The target was the integrase domain protein SAM domain protein from Shewanella.

Target sequence: MSSLLQQFHDEISLRGYSARTRNAYLYAITQLQHYANQPFDNITDEQLTAYFRYLNLERHHSRATLKLQLNGIHFFYEHVLGRDFTVQLSLPKRGFVA

Starting minibinder sequence: SEEEIAERRLQEASDEFERFLERRPDEALILLQAAMAAAGMGPEEEARAVERAAEASGISEEVLEEANRIDRTLSRRFQEVFRAEQ

Here is the predicted structure of the unmutated complex.
């Protein structure tokens, strides 16, 4: 387990989040780490978008489960890595215009 | 090695947590939201908030006990991994 995960744990604790929230966030990051198998700083926004598509389309994760993981991953990138990212759980459908 | 054992146990606990999320996504979210709302109030108040949310949402005592056990195990496995890296 990397020192970044320890920093993540400490950052969550500083904000007074519950152990249940911490577990969910750490779970989300460890699953991302296993999927990407590369340093977190090297994971591009495109790869993060592909990860959520993988969770949805291949692992069949519910919308609630995806939202949970997105919240944890977003928190990690903003507060531990100091990096903004944009990930959309669903892409706008192309071609339907009212 | 100690690190390898701790990581394997963490993976097992994470798999159990994932299965709970997939079997009971609405319940898991309700319990998580209650715990988040009690952030900063301490573990006793967090536990009471989760219990109240479970009762209000019709989550059975059996499901709540399962969720609590899974969370305790997951917390313990994370601590073991962090300890093994020192």
């Amino acid at each position: 387990m990397s020192s970044l995960l320890q920093q993540f744990h400490d950052e969550i604790s500083l904000r007074g989040y519950s152990a249940r929230t911490r577990n969910a966030y750490l779970y989300a990051i460890t699953q991302l780490q296993h999927y990407a198998n590369q340093p977190f700083d090297n994971i591009t926004d495109e790869q993060l978008t592909a990860y959520f598509r993988y969770l949805n389309l291949e692992r069949h994760h519910s919308r609630a489960t995806l939202k949970l993981q997105l919240n944890g991953i977003h928190f990690f990138y903003e507060h531990v890595l100091g990096r903004d990212f944009t990930v959309q759980l669903s892409l706008p459908k192309r071609g339907f215009v009212a | 090695s100690e690190e390898e054992i701790a990581e394997r146990r963490l993976q097992e606990a994470s798999d159990e947590f994932e299965r709970f999320l997939e079997r009971r996504p609405d319940e898991a979210l309700i319990l998580l939201q209650a715990a988040m709302a009690a952030a900063g109030m301490g573990p006793e108040e967090e536990a009471r908030a989760v219990e109240r949310a479970a009762e209000a949402s019709g989550i059975s005592e059996e499901v709540l006990e399962e969720a609590n056990r899974i969370d305790r195990t997951l917390s313990r496995r994370f601590q073991e991994v962090f300890r093994a890296e020192q």

All structures and binding outcomes described here came from computation, and none was measured.

The first variant was p.Leu74Ser, in helix 4 of the binder, where leucine lay against target Asn23. Predicted affinity turned out lower than for the starting design, which stayed the current lead. Serine still reached Asn23 but probably covered it less well. Farther away, binder Glu18 lost its hydrogen bond to target His61.

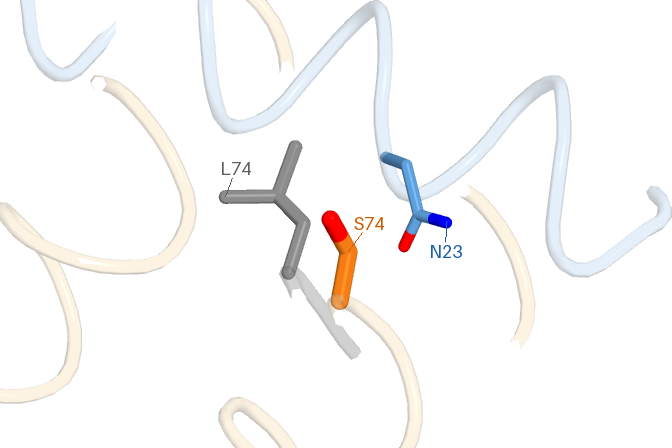
Close-up of p.Leu74Ser beside target Asn23, with the old side chain in gray, the new one in orange and target residues in blue. Only one of the repeated predictions is pictured each time, with dashes for its possible hydrogen bonds; the text follows the consensus of the predictions, so the two can differ.

The next variant combined p.Met36Thr in helix 2 with p.Ala67Leu in helix 4. Met36 had rested on target Thr21, while Ala67 only grazed target Arg20. Weaker binding was computed for the pair. Thr36 hydrogen-bonded to Thr21 and touched target Tyr17, and Leu67 remained marginal. Binder Leu32 lost contact with Thr21, but the cost could not be assigned to either mutation.

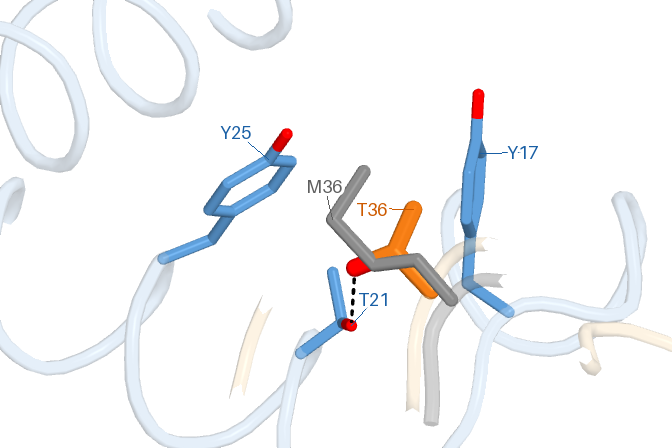
Close-up of p.Met36Thr with target Tyr17, Thr21 and Tyr25.

The mutation p.Ala35His replaced a helix 2 methyl group that sat against target Arg20. This binder was predicted to fall far short of the current lead. Histidine still met Arg20, but neighboring binder Met36 came away from target Thr21, suggesting that the ring was too bulky for the space.

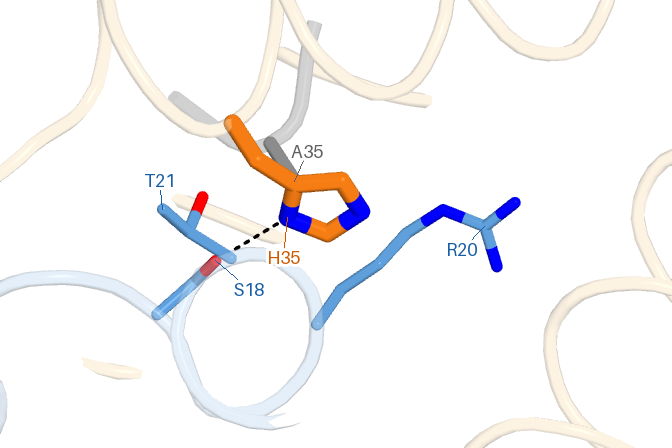
Close-up of p.Ala35His with target Ser18, Arg20 and Thr21.

In helix 1, p.Phe17Asp removed a ring that packed against target Ala24 and Tyr27. The modelled outcome was a large loss of binding. No reliable placement of the binder emerged, so new contacts could not be read. Burying a carboxylate against this largely nonpolar patch would likely be costly.

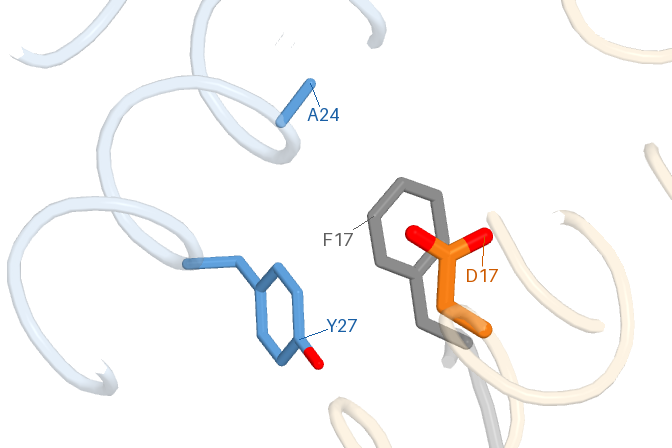
Close-up of p.Phe17Asp with target Ala24 and Tyr27.

The mutations p.Gln11Ser and p.Phe82Trp were made together. Gln11, in helix 1, had hydrogen-bonded to target His34, and Phe82, in helix 4, had touched target Met1, Leu5, Gln6, His9 and Leu26. Predicted affinity came out lower. Ser11 made no lasting contact, and Trp82 kept only His9 and Leu26. Serine may have been too short, tryptophan too large, or both.

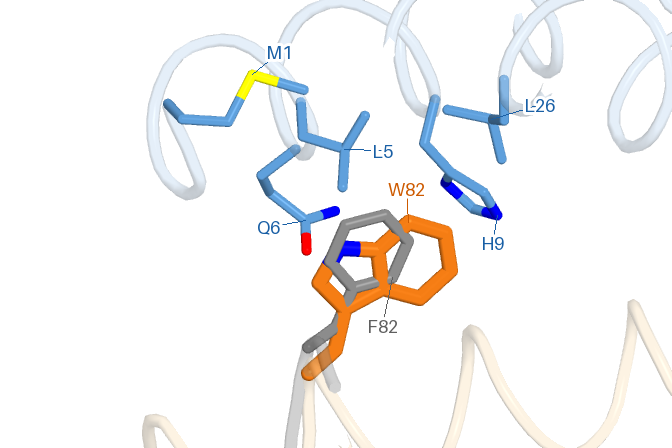
Close-up of p.Phe82Trp with target Met1, Leu5, Gln6, His9 and Leu26.

With p.Ala35Leu, the alanine facing target Arg20 became a branched hydrophobic residue. The computation gave much weaker binding. Leucine touched target Ser18 as well as Arg20, yet fared badly, as histidine had. Two chemically different large side chains failing here pointed to a size limit.

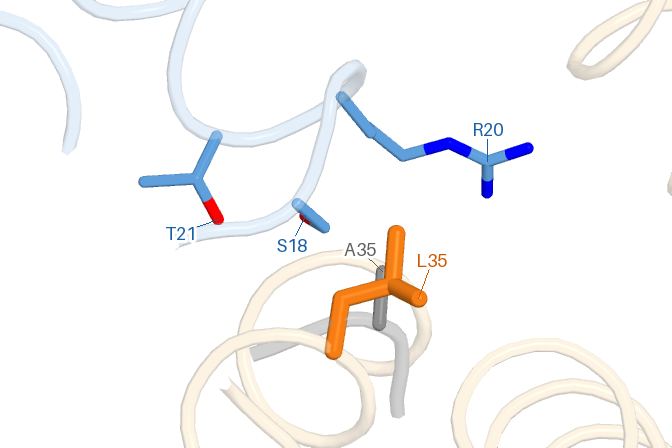
Close-up of p.Ala35Leu with target Ser18, Arg20 and Thr21.

Also in helix 2, p.Leu32Phe enlarged a residue that lay on target Arg20, Thr21 and Leu68. In the prediction this binder roughly matched the current lead, and it was not retained. Phenylalanine gave up Arg20, kept Thr21 and Leu68, and reached target Ala24 and Tyr25. The site seemed to have room for either hydrophobic shape.

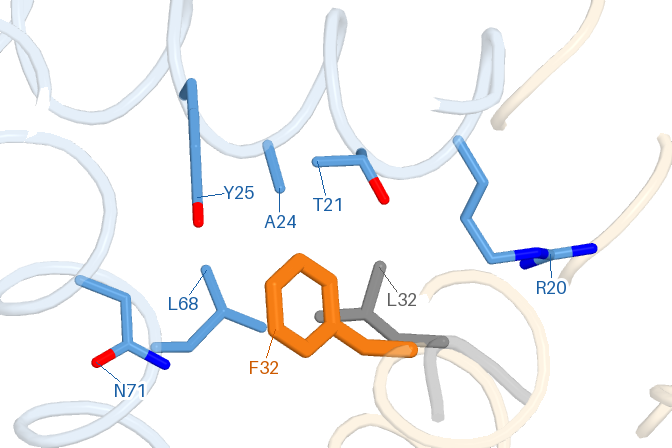
Close-up of p.Leu32Phe with target Arg20, Thr21, Ala24, Tyr25, Leu68 and Asn71.

The mutation p.Glu16Asp shortened a helix 1 side chain that had no persistent contact with the target. The outcome was a predicted gain in binding, and this variant became the current lead. Asp16 also stayed clear of the target. Elsewhere, binder Asp71 lost its salt bridge to target Arg20 and gained a hydrogen bond to target Asn23, while binder Phe78 reached target Thr30. The contacts offered no clear explanation for the gain.

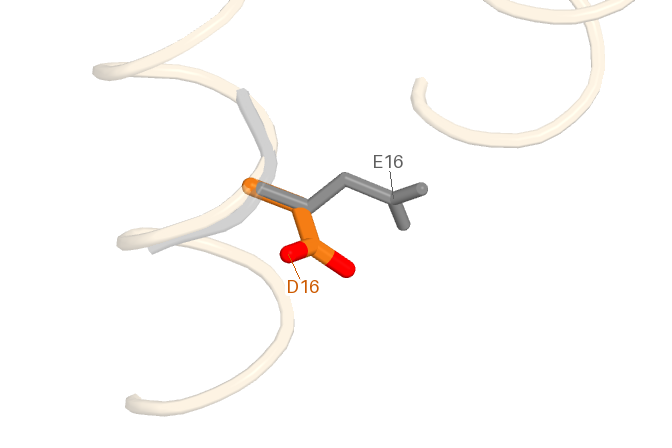
Close-up of p.Glu16Asp, with no target residue near enough to be drawn.

Near the end of helix 4, p.Glu85Tyr replaced a glutamate resting on target Ser2. Modelled affinity was essentially unchanged, and glutamate was kept. Tyrosine lay on the same serine, while distant binder Glu22 lost its contacts with target Ser62 and Thr65. Position 85 was probably too peripheral for the ring to help.

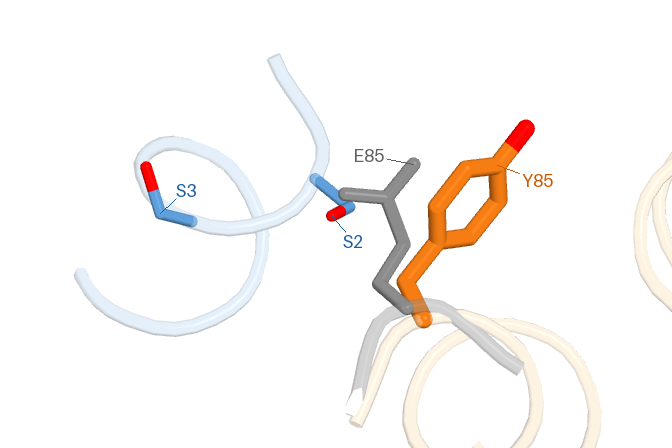
Close-up of p.Glu85Tyr with target Ser2 and Ser3.

The next variant paired p.Ala35Ser with p.Met36Asp in helix 2. In the current lead, Ala35 sat against target Arg20, and Met36 only brushed target Ser18 and Thr21. Tighter binding was computed, and both mutations were carried forward. Ser35 stayed small and added a hydrogen bond to Arg20. Asp36 hydrogen-bonded to Thr21 and to both the side chain and backbone of Ser18.

Those target residues lie at the start of a helix, where hydroxyls and free backbone amides often suit a carboxylate. Threonine at 36 had bonded to Thr21 without engaging Ser18, which might have mattered. Neither new mutation was tested alone, however, so the credit belonged to the pair.

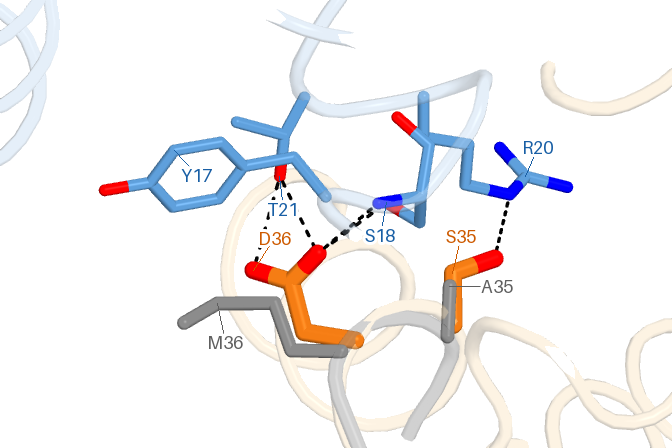
Close-up of p.Met36Asp and p.Ala35Ser with target Tyr17, Ser18, Arg20 and Thr21.

In helix 3, p.Val50Tyr enlarged a valine at the fringe of target Arg20. This binder was predicted to underperform the current lead. Tyrosine packed against Arg20 and hydrogen-bonded to it, but binder Leu32 lost target Thr21. Added bulk around this arginine may again have disturbed the seating of helix 2.

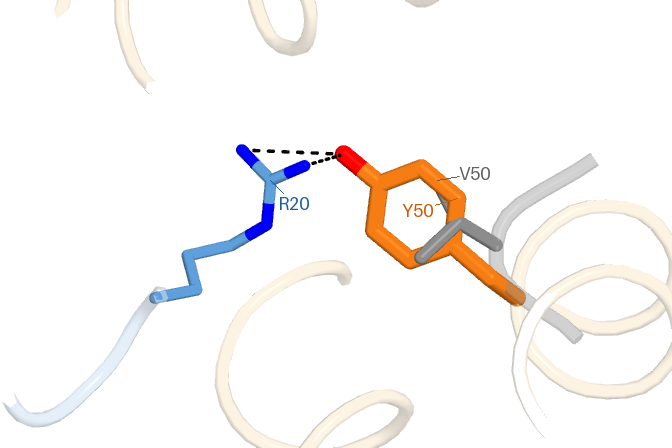
Close-up of p.Val50Tyr with target Arg20.

The mutation p.Phe82Leu trimmed the helix 4 residue that by then touched target Leu5, Gln6 and His9. The modelled result was a gain in binding, making this the current lead. Leucine kept the same partners. In helix 1, binder Leu10, Gln11 and Ser14 gained packing against target Leu26, His34 and Thr30, respectively, although the Asp36 bond to the target Ser18 backbone was among the contacts lost. A smaller side chain plausibly let the helices settle better, consistent with the poorer showing of the tryptophan-containing variant.

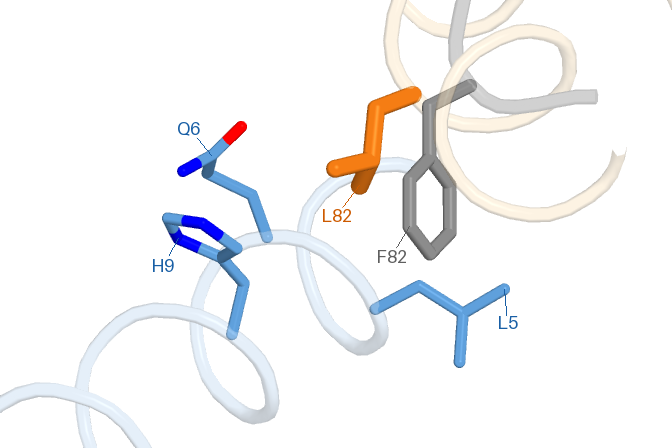
Close-up of p.Phe82Leu with target Leu5, Gln6 and His9.

Earlier in helix 4, p.Asp71Leu replaced an aspartate that lay against target Arg20 and hydrogen-bonded to target Asn23. Predicted affinity turned out lower. Leucine touched both and kept a backbone hydrogen bond to Asn23, but could not form the side-chain one. Losing that bond, along with a negative charge near the arginine, was the likely cost.

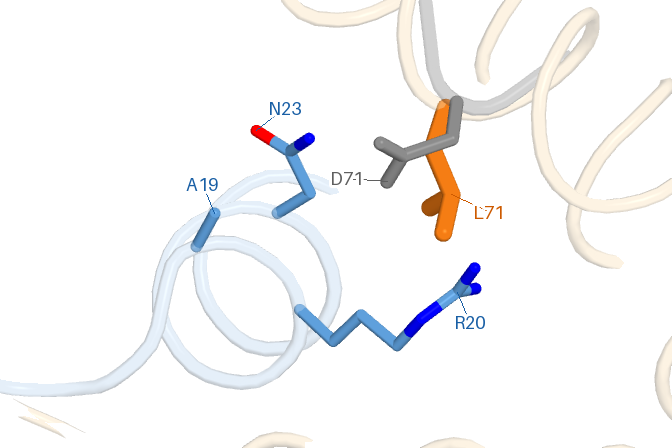
Close-up of p.Asp71Leu with target Ala19, Arg20 and Asn23.

The mutations p.Glu18Trp and p.Asn68Ser came together. Glu18, in helix 1, had packed against and hydrogen-bonded to target Tyr27 and formed a salt bridge with target Arg59. Asn68, in helix 4, had hydrogen-bonded to target Arg20. The pair was computed to bind more weakly. Ser68 preserved the bond to Arg20, while Trp18 spread over target Tyr27, Gln31, Leu55, Arg59 and His61. Broader packing may not have repaid the lost polar interactions of Glu18, though a contribution from Ser68 could not be excluded.

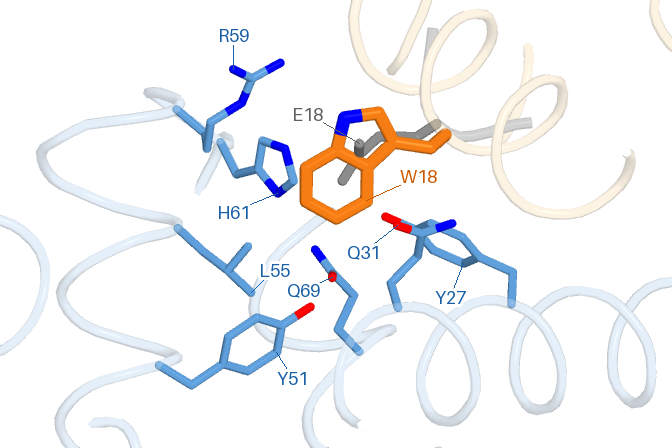
Close-up of p.Glu18Trp with target Tyr27, Gln31, Tyr51, Leu55, Arg59, His61 and Gln69.

One turn along helix 1, p.Glu22Asn removed a salt bridge to target Arg59 and a hydrogen-bonding partner for target His61. The binder was predicted to perform about as well as the current lead and was not adopted. Asn22 hardly reached His61, but binder Glu18 took up packing and hydrogen bonding there, which may have compensated.

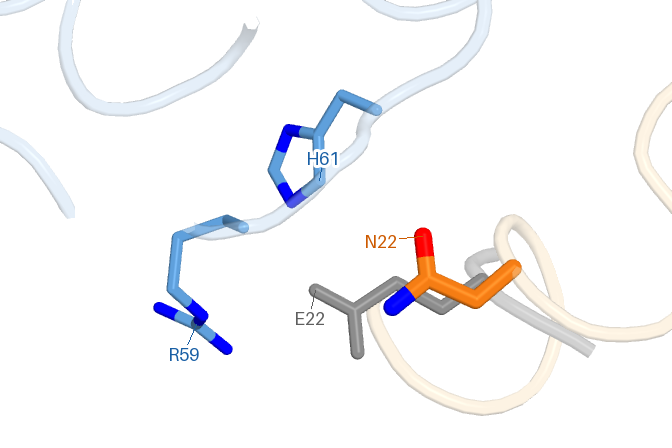
Close-up of p.Glu22Asn with target Arg59 and His61.

The mutation p.Leu82Val further shortened the side chain facing target Leu5, Gln6 and His9. The predicted outcome was no real change in binding, so leucine stayed. Valine retained only Gln6, and binder Val81 picked up target Ser2. Avoiding bulk at this position appeared to matter more than keeping every contact.

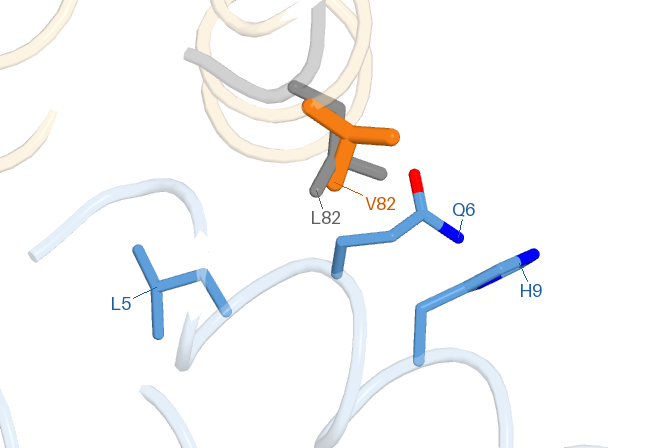
Close-up of p.Leu82Val with target Leu5, Gln6 and His9.

The best design overall carried p.Glu16Asp, p.Ala35Ser, p.Met36Asp and p.Phe82Leu. It was predicted to bind far better than the starting design, with a confidently modelled interface.

Final sequence: SEEEIAERRLQEASDDFERFLERRPDEALILLQASDAAAGMGPEEEARAVERAAEASGISEEVLEEANRIDRTLSRRFQEVLRAEQ

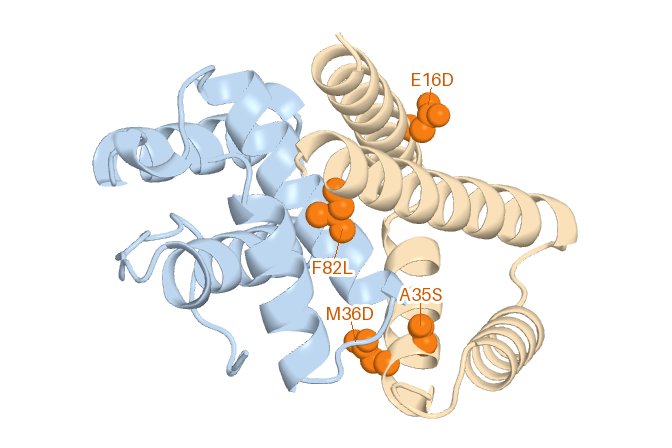
The whole final complex, with the target in pale blue, the binder in pale orange and side chains that differ from the start as orange spheres.

Against this target, the predictions favored a hydrophobic center with well-matched polar residues around it. The center included binder Phe17 on target Ala24 and Tyr27, and leucine or phenylalanine at binder position 32 on target Thr21 and Leu68. Around target Ser18, Arg20 and Thr21, they favored a small residue at binder position 35, best as serine paired with Asp36. They also supported keeping binder Asp71 and Leu74 against target Asn23 and, less certainly, binder Glu18 beside target Tyr27 and Arg59. Binder position 82 did best with a modest aliphatic side chain near target Gln6. Aspartate was preferred at binder position 16 for unclear reasons, while positions 22 and 85 tolerated the substitutions tried.

The predictions argued most strongly against a carboxylate at binder position 17 and bulk at 35, and also against large aromatic residues at 50 and 82. Extra contacts alone did not reliably improve predicted binding, particularly around target Arg20.